Mutations in a minibinder against the archaeal protein PilT

The target was the twitching motility protein PilT from an unclassified member of the Nitrososphaerota; the chain used may be one domain of it.

Target sequence: MICDTSFLVHVHSVRVRNMGTLDTEIGDISLVVPDVVVGELERLAPSSAGAARALEAARAGRTVGIGRGAIHADAAIVSHVRRNGGIVATMDRALKRAVREAGGSVMSVSRDRIVME

Starting binder sequence: SEAAEEREQQRRRRVFRLLALILKAKLSLPKNSPEEKAAVAAALREGRALLQELRRKGFLSEERFRKFRAALDRIQREADAS

Folding the sequences together gives this model.
Amino acid sequence: MICDTSFLVHVHSVRVRNMGTLDTEIGDISLVVPDVVVGELERLAPSSAGAARALEAARAGRTVGIGRGAIHADAAIVSHVRRNGGIVATMDRALKRAVREAGGSVMSVSRDRIVME
Amino acid sequence: SEAAEEREQQRRRRVFRLLALILKAKLSLPKNSPEEKAAVAAALREGRALLQELRRKGFLSEERFRKFRAALDRIQREADAS
């Protein structure tokens, strides 16, 4: 599961009631944070407590070099999904649409709950 | 080879689709609205069909097949109890 900055800041800024549901018995789902997203969180952390908490969580998880050398995280994520499939966690409407068009699945937050869209 | 790469890409896409269906059903279960019940039932039905397809195509080890089937069965039991 690939997370973007919008999702990580959101779930570390507001209370989300069903976060524990992501612990699945099948063990095949892991949080993957692109290295470009870690860089975005690093720039935001000094001025955002949510970004600082998200950065700490991202560093404890696994990072991946999606779109090595890419300037634009969204384009790199969509290209990855088009080639490999995947689940993308994002709050960004444009990224949601692009991921679905690439054949991927979207996870987001609706009100106070994580949902598959 | 190019053919092996295409087969592996097909496998990854379908496995991720199955994972997404399992998550959709699991995340919908705390509610009993007609919409949520319909979403759980649809996700479980599609997930089971896809699981059998993955088995027929040789895309899953027996261990992974059993784990995915168990996850779907647990969600089904929880849905039936609510």

The structures and outcomes described here were all computed, not measured; they are likely, but unverified, predictions from a structural model.

The first candidate changed the binder's leucine 23 to glycine, in the middle of helix 1. It ranked far lower than the starting design, which stayed the reference. In the reference, Leu23 packed against Ile29 and Met116 of the target. The model gave no reliable placement for the glycine version, so its contacts could not be read. A likely reason is the loss of the greasy side chain that had covered these two hydrophobic residues.

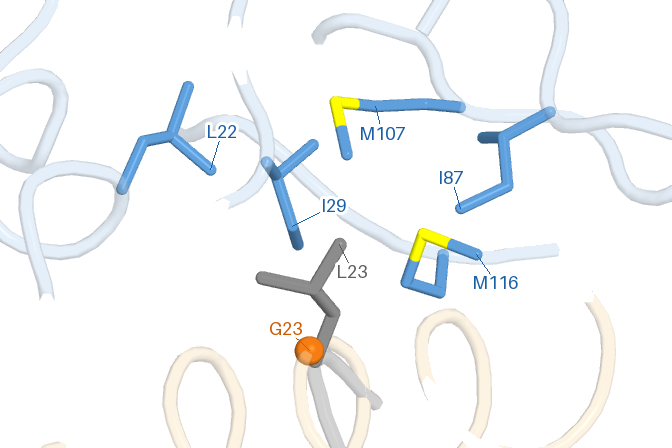
Leucine 23 to glycine, with the old side chain in gray, the new one in orange and target residues Leu22, Ile29, Ile87, Met107 and Met116 in blue. Each close-up shows one of several predicted models, with close polar atoms joined by dashes; some don't hold up in repeat predictions, and the text doesn't count them.

The second candidate carried glutamate 36 to aspartate, in helix 2 of the binder. Its rank was essentially unchanged, and the reference was kept. Neither side chain held a lasting contact with the target. Both are acidic and differ little in length, so a neutral result was unsurprising at a position away from the interface.

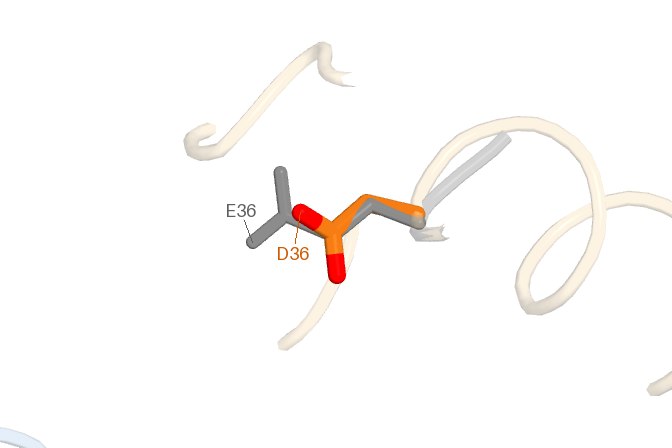
Glutamate 36 to aspartate, with no target residue close enough to be drawn.

Next came arginine 12 to lysine, near the start of the binder's helix 1. By the model, this candidate was about as likely to bind as the reference, which did not change. Arg12 had hydrogen-bonded to the target's Asn84, whereas Lys12 made only slight contact with it. The positive charge was kept but the hydrogen bond was not, which suggests that this bond counted for little in the prediction.

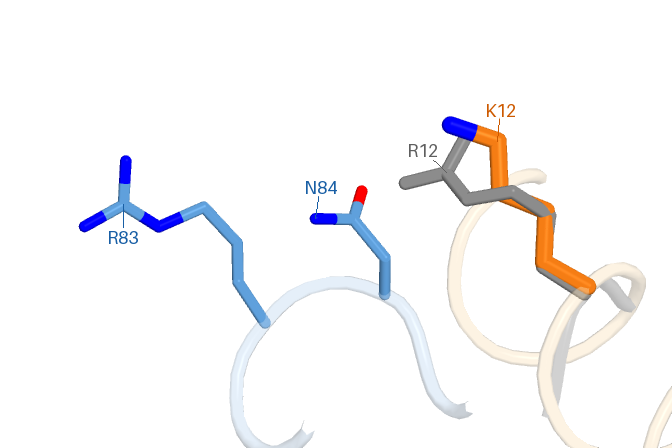
Arginine 12 to lysine, beside target residues Arg83 and Asn84.

The mutation of phenylalanine 16 to glutamine fell one helical turn further along helix 1. This candidate ranked higher and became the new reference. Both side chains packed against Gly85 and Gly86 in a loop of the target, so the list of contacts does not explain the gain. One possible reason is that glycines offer no side chains for a large aromatic ring to pack against, while glutamine is more comfortable at a partly exposed, polar edge.

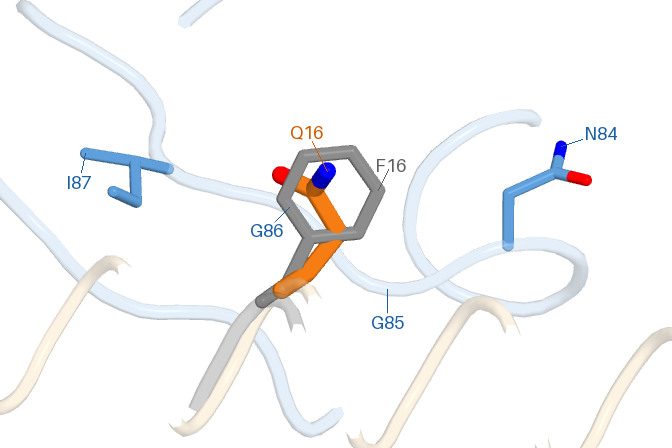
Phenylalanine 16 to glutamine, beside target residues Asn84, Gly85, Gly86 and Ile87.

With Gln16 in place, the following candidate took arginine 64 to lysine, in helix 3 of the binder. Computed binding stayed about level, and the reference was retained. Arg64 had formed a salt bridge with the target's Asp28 in the starting design, but held no steady contact in the current reference, and Lys64 held none either. The swap preserved the positive charge, which may be all that this position contributes.

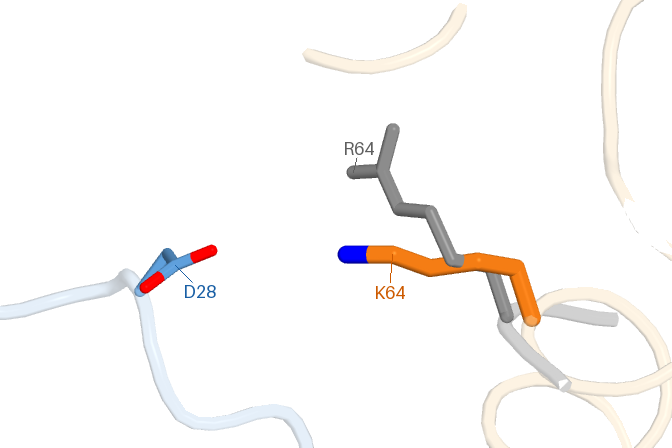
Arginine 64 to lysine, with target residue Asp28.

Alanine 71 to valine, also in helix 3, was tried next. Predicted binding was neither clearly stronger nor clearly weaker, so the reference stood. Ala71 had only grazed the target's Ile26, while the larger Val71 packed against it. The added hydrophobic contact was chemically reasonable, yet it brought no visible benefit, perhaps because it was small and lay at the rim.

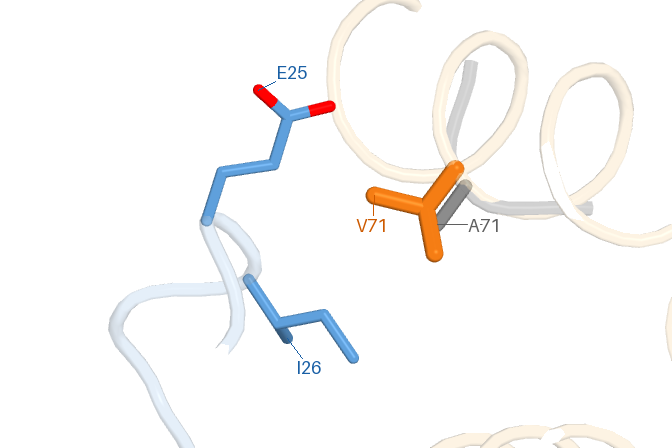
Alanine 71 to valine, beside target residues Glu25 and Ile26.

Attention then moved to helix 1 and the mutation of arginine 13 to asparagine. The candidate ranked lower and was not carried forward. In the reference, the side chain of Arg13 hydrogen-bonded to the backbone of the target's Arg82 and packed against Asn84 and Gly85. Asn13 still packed against Asn84, and the two backbones bonded there, but the link to Arg82 and the contact with Gly85 were gone. Asparagine is shorter and uncharged, which probably left it unable to replace the arginine.

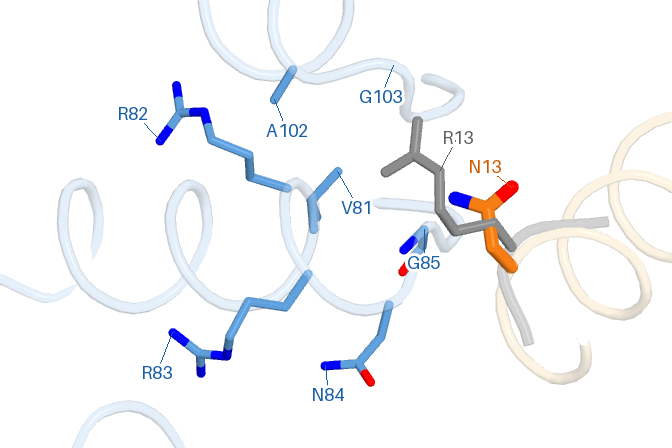
Arginine 13 to asparagine, beside target residues Val81, Arg82, Arg83, Asn84, Gly85, Ala102 and Gly103.

Another candidate revisited position 16, changing glutamine 16 to alanine. By the model, it was less likely to bind than the reference, which kept its glutamine. Gln16 had packed against Gly85 and Gly86 of the target; Ala16 only skimmed those glycines and neighboring Asn84. The smaller side chain seems to have left this part of the loop poorly covered.

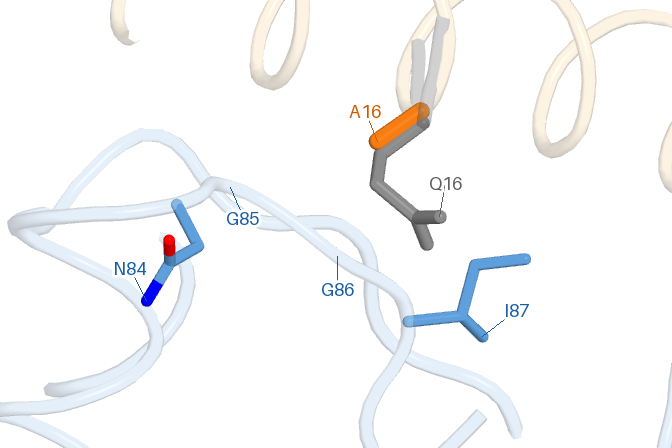
Glutamine 16 to alanine, beside target residues Asn84, Gly85, Gly86 and Ile87.

Position 13 was then tested with the opposite charge, arginine 13 to aspartate. Predicted binding was much weaker, and the reference remained. Asp13 kept none of arginine's steady contacts with Arg82, Asn84 and Gly85, and the binder's Gln16 also lost its packing against Gly85. Asparagine, similar in size but neutral, had been less damaging, so the negative charge itself was probably part of the problem.

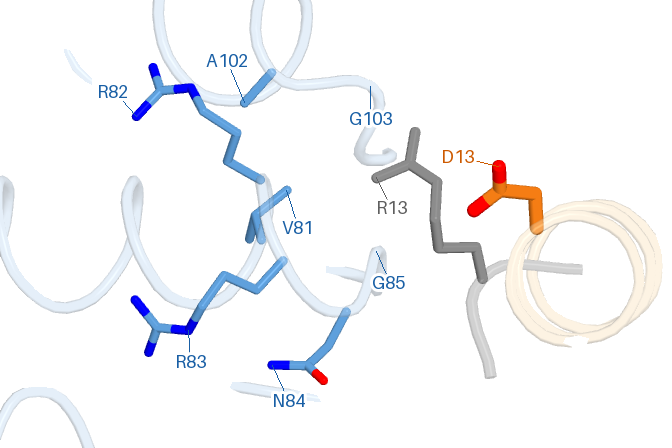
Arginine 13 to aspartate, beside target residues Val81, Arg82, Arg83, Asn84, Gly85, Ala102 and Gly103.

Arginine 12 to glutamine followed. Its rank was about the same as the reference's, and it was set aside. The hydrogen bond from Arg12 to the target's Asn84 gave way to a faint contact from Gln12. Elsewhere, the side chain of Lys24 gained a hydrogen bond to the backbone of Met116, but Leu27 lost its packing on Met116 and Lys31 came near the like-charged Arg113. These mixed shifts may have offset one another. As with lysine, losing arginine's bond cost little.

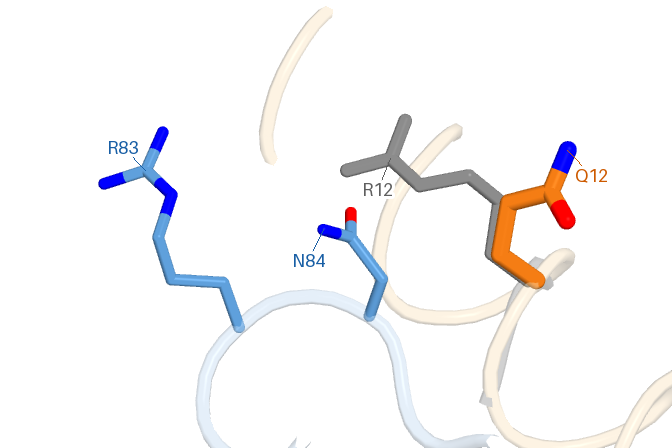
Arginine 12 to glutamine, beside target residues Arg83 and Asn84.

A larger side chain at position 71 came with alanine 71 to isoleucine. Computed binding again held steady, leaving the reference as it was. Ile71 packed against the target's Ile26, which Ala71 had hardly reached, but the binder's Phe68 lost its own packing on that residue. Leu27 also exchanged contact with Val115 for contact with Leu22, and its backbone hydrogen-bonded to Arg113. One hydrophobic contact with Ile26 may simply have replaced another.

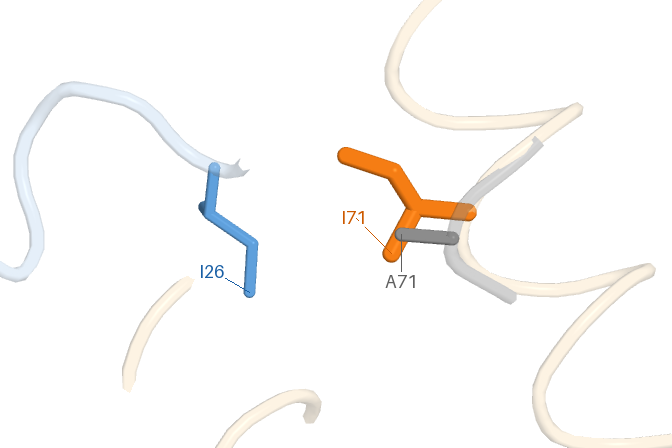
Alanine 71 to isoleucine, beside target residue Ile26.

Lysine 67 to tryptophan brought a large aromatic side chain to helix 3. The candidate ranked lower, and the mutation was dropped. Lys67 had scarcely met the target's Ile26, whereas Trp67 packed against it. The contacts therefore do not account for the decline. A possible cost is that a bulky, mostly hydrophobic group replaced a charged one at the edge of the interface, where much of it could stay exposed to water.

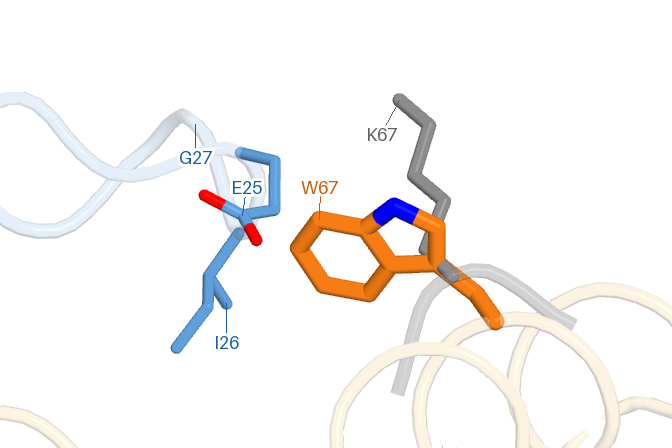
Lysine 67 to tryptophan, beside target residues Glu25, Ile26 and Gly27.

The model was next given glutamine 16 to threonine. This candidate was far less likely to bind, by the model, and the reference kept Gln16. Threonine retained packing against the target's Gly86 but lost it against Gly85. It is polar, like glutamine, so polarity alone was evidently not enough. Its shorter reach may have mattered, and threonine, branched close to the backbone, is also less at ease in a helix.

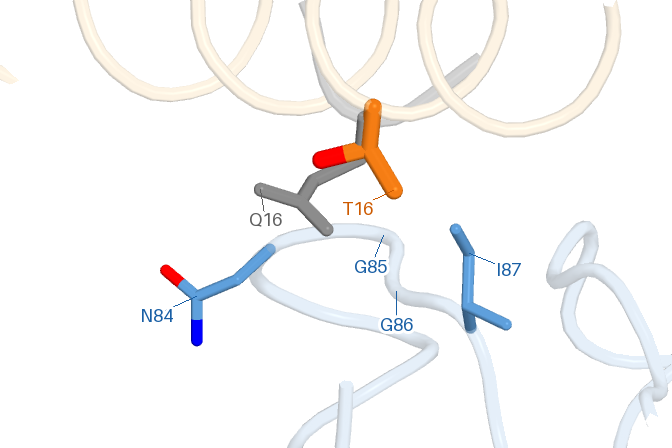
Glutamine 16 to threonine, beside target residues Asn84, Gly85, Gly86 and Ile87.

Arginine 13 to lysine offered a gentler change at a position already tried twice. Predicted binding was about as strong as before, with no change of reference. Lys13 kept the side-chain hydrogen bond to the backbone of the target's Arg82 and the packing against Asn84, losing only the contact with Gly85. Together with the poorer results for asparagine and aspartate, this suggests that a long, positively charged side chain was what mattered.

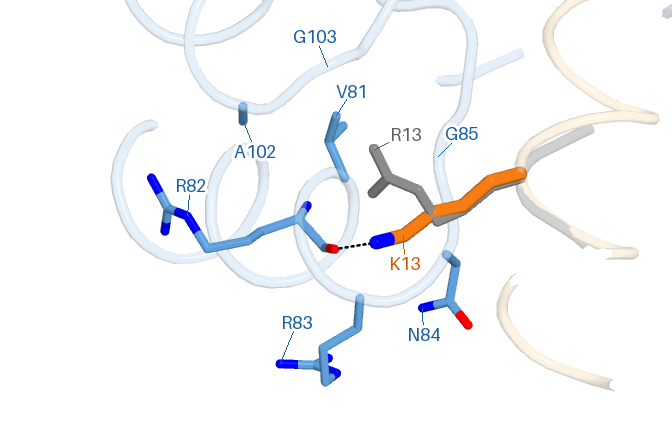
Arginine 13 to lysine, beside target residues Val81, Arg82, Arg83, Asn84, Gly85, Ala102 and Gly103.

A third replacement at position 12 was arginine 12 to serine. Computed binding went up, and this candidate became the reference, now carrying both Ser12 and Gln16. Where Arg12 had hydrogen-bonded to Asn84 of the target, the side chain of Ser12 bonded to that residue's backbone and packed against it. Arg13 gained a hydrogen bond to the backbone of Arg83, and Lys24 one to the backbone of Met116. The small, polar serine probably suited close contact with Asn84, although the bond from Lys24 had also appeared in the neutral glutamine candidate.

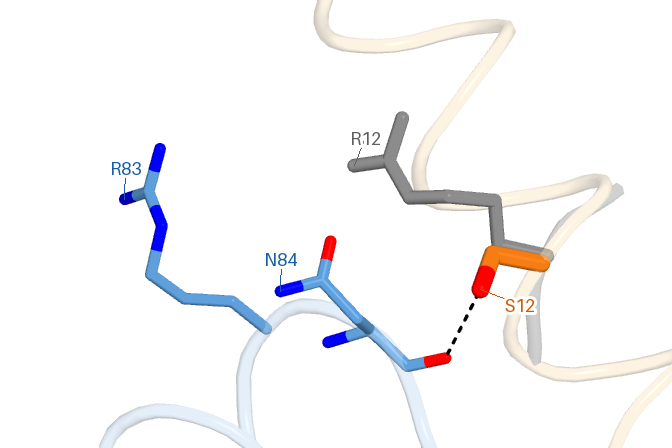
Arginine 12 to serine, beside target residues Arg83 and Asn84.

Glutamine 9 to phenylalanine lay one turn earlier in helix 1. The candidate ranked lower than the reference and was not kept. Both Gln9 and Phe9 packed against the target's Arg83, but neighboring Arg13 shifted. It gave up its bonds to Arg83 and Asn84 and its packing on Asn84, and bonded instead to the backbones of Arg82 and Ala102. The bulkier aromatic ring may have disturbed an arrangement that the smaller, polar glutamine allowed.

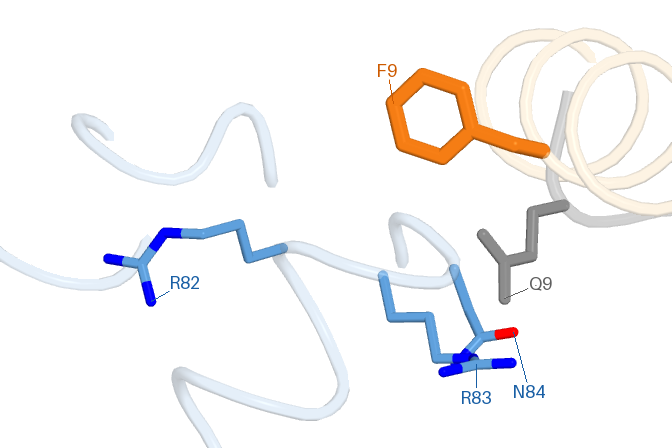
Glutamine 9 to phenylalanine, beside target residues Arg82, Arg83 and Asn84.

Alanine 20 to leucine enlarged a side chain in the middle of helix 1. Predicted binding was far weaker, and the reference was unchanged. Ala20 had packed against the target's Ile87. With leucine, the model no longer settled on a dependable placement, so no new contacts could be trusted. Leucine is hydrophobic too, which makes size the likelier difficulty: the space beside Ile87 may be too tight for it.

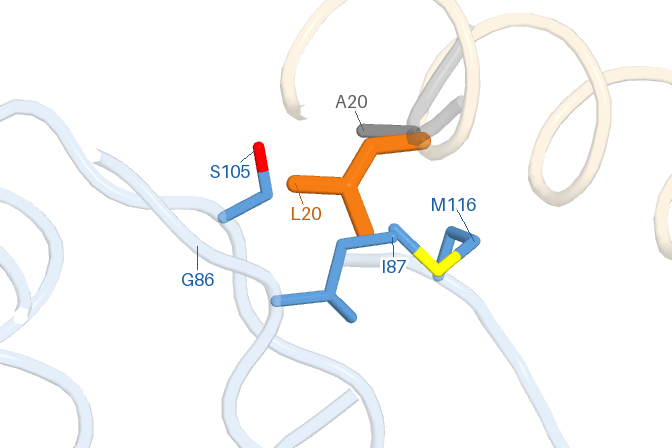
Alanine 20 to leucine, with the variant laid onto the earlier design's pose, beside target residues Gly86, Ile87, Ser105 and Met116.

The best design overall was therefore the one with Ser12 and Gln16, and it ranked far higher than the starting design.

Final binder sequence: SEAAEEREQQRSRRVQRLLALILKAKLSLPKNSPEEKAAVAAALREGRALLQELRRKGFLSEERFRKFRAALDRIQREADAS

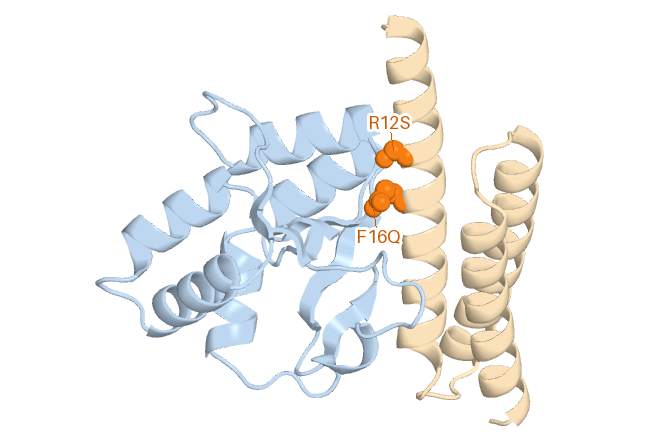
The whole final complex, with the target in pale blue, the binder in pale orange and the side chains that differ from the start as orange spheres.

Taken together, the predictions favor a binder whose helix 1 carries most of the interface. Against the target's Arg82 to Gly86 stretch, they favor a long, positive side chain at position 13, where arginine and lysine did equally well, asparagine did worse and aspartate much worse. At position 16 they favor glutamine over phenylalanine, alanine and threonine, so neither bulk nor polarity alone was sufficient. At position 12 serine did best, while arginine, lysine and glutamine were interchangeable. At position 9, glutamine was preferred to phenylalanine.

Toward the target's hydrophobic patch, the predictions favor a small alanine at position 20, beside Ile87, and a leucine at position 23, over Ile29 and Met116, though each was compared with only one alternative. Leu19 and Leu27 also packed on this side of the target, and Arg64 and Arg74 paired with the acidic Asp28 and Glu25, but the two leucines and Arg74 were never varied, so their importance is only inferred.

What the predictions advise against is a negative charge at position 13, extra bulk at position 20, loss of the side chain at position 23 and large aromatic groups at positions 9, 16 and 67. They also caution against counting contacts: larger hydrophobic side chains at positions 67 and 71 touched Ile26 more, yet none improved the predicted binding.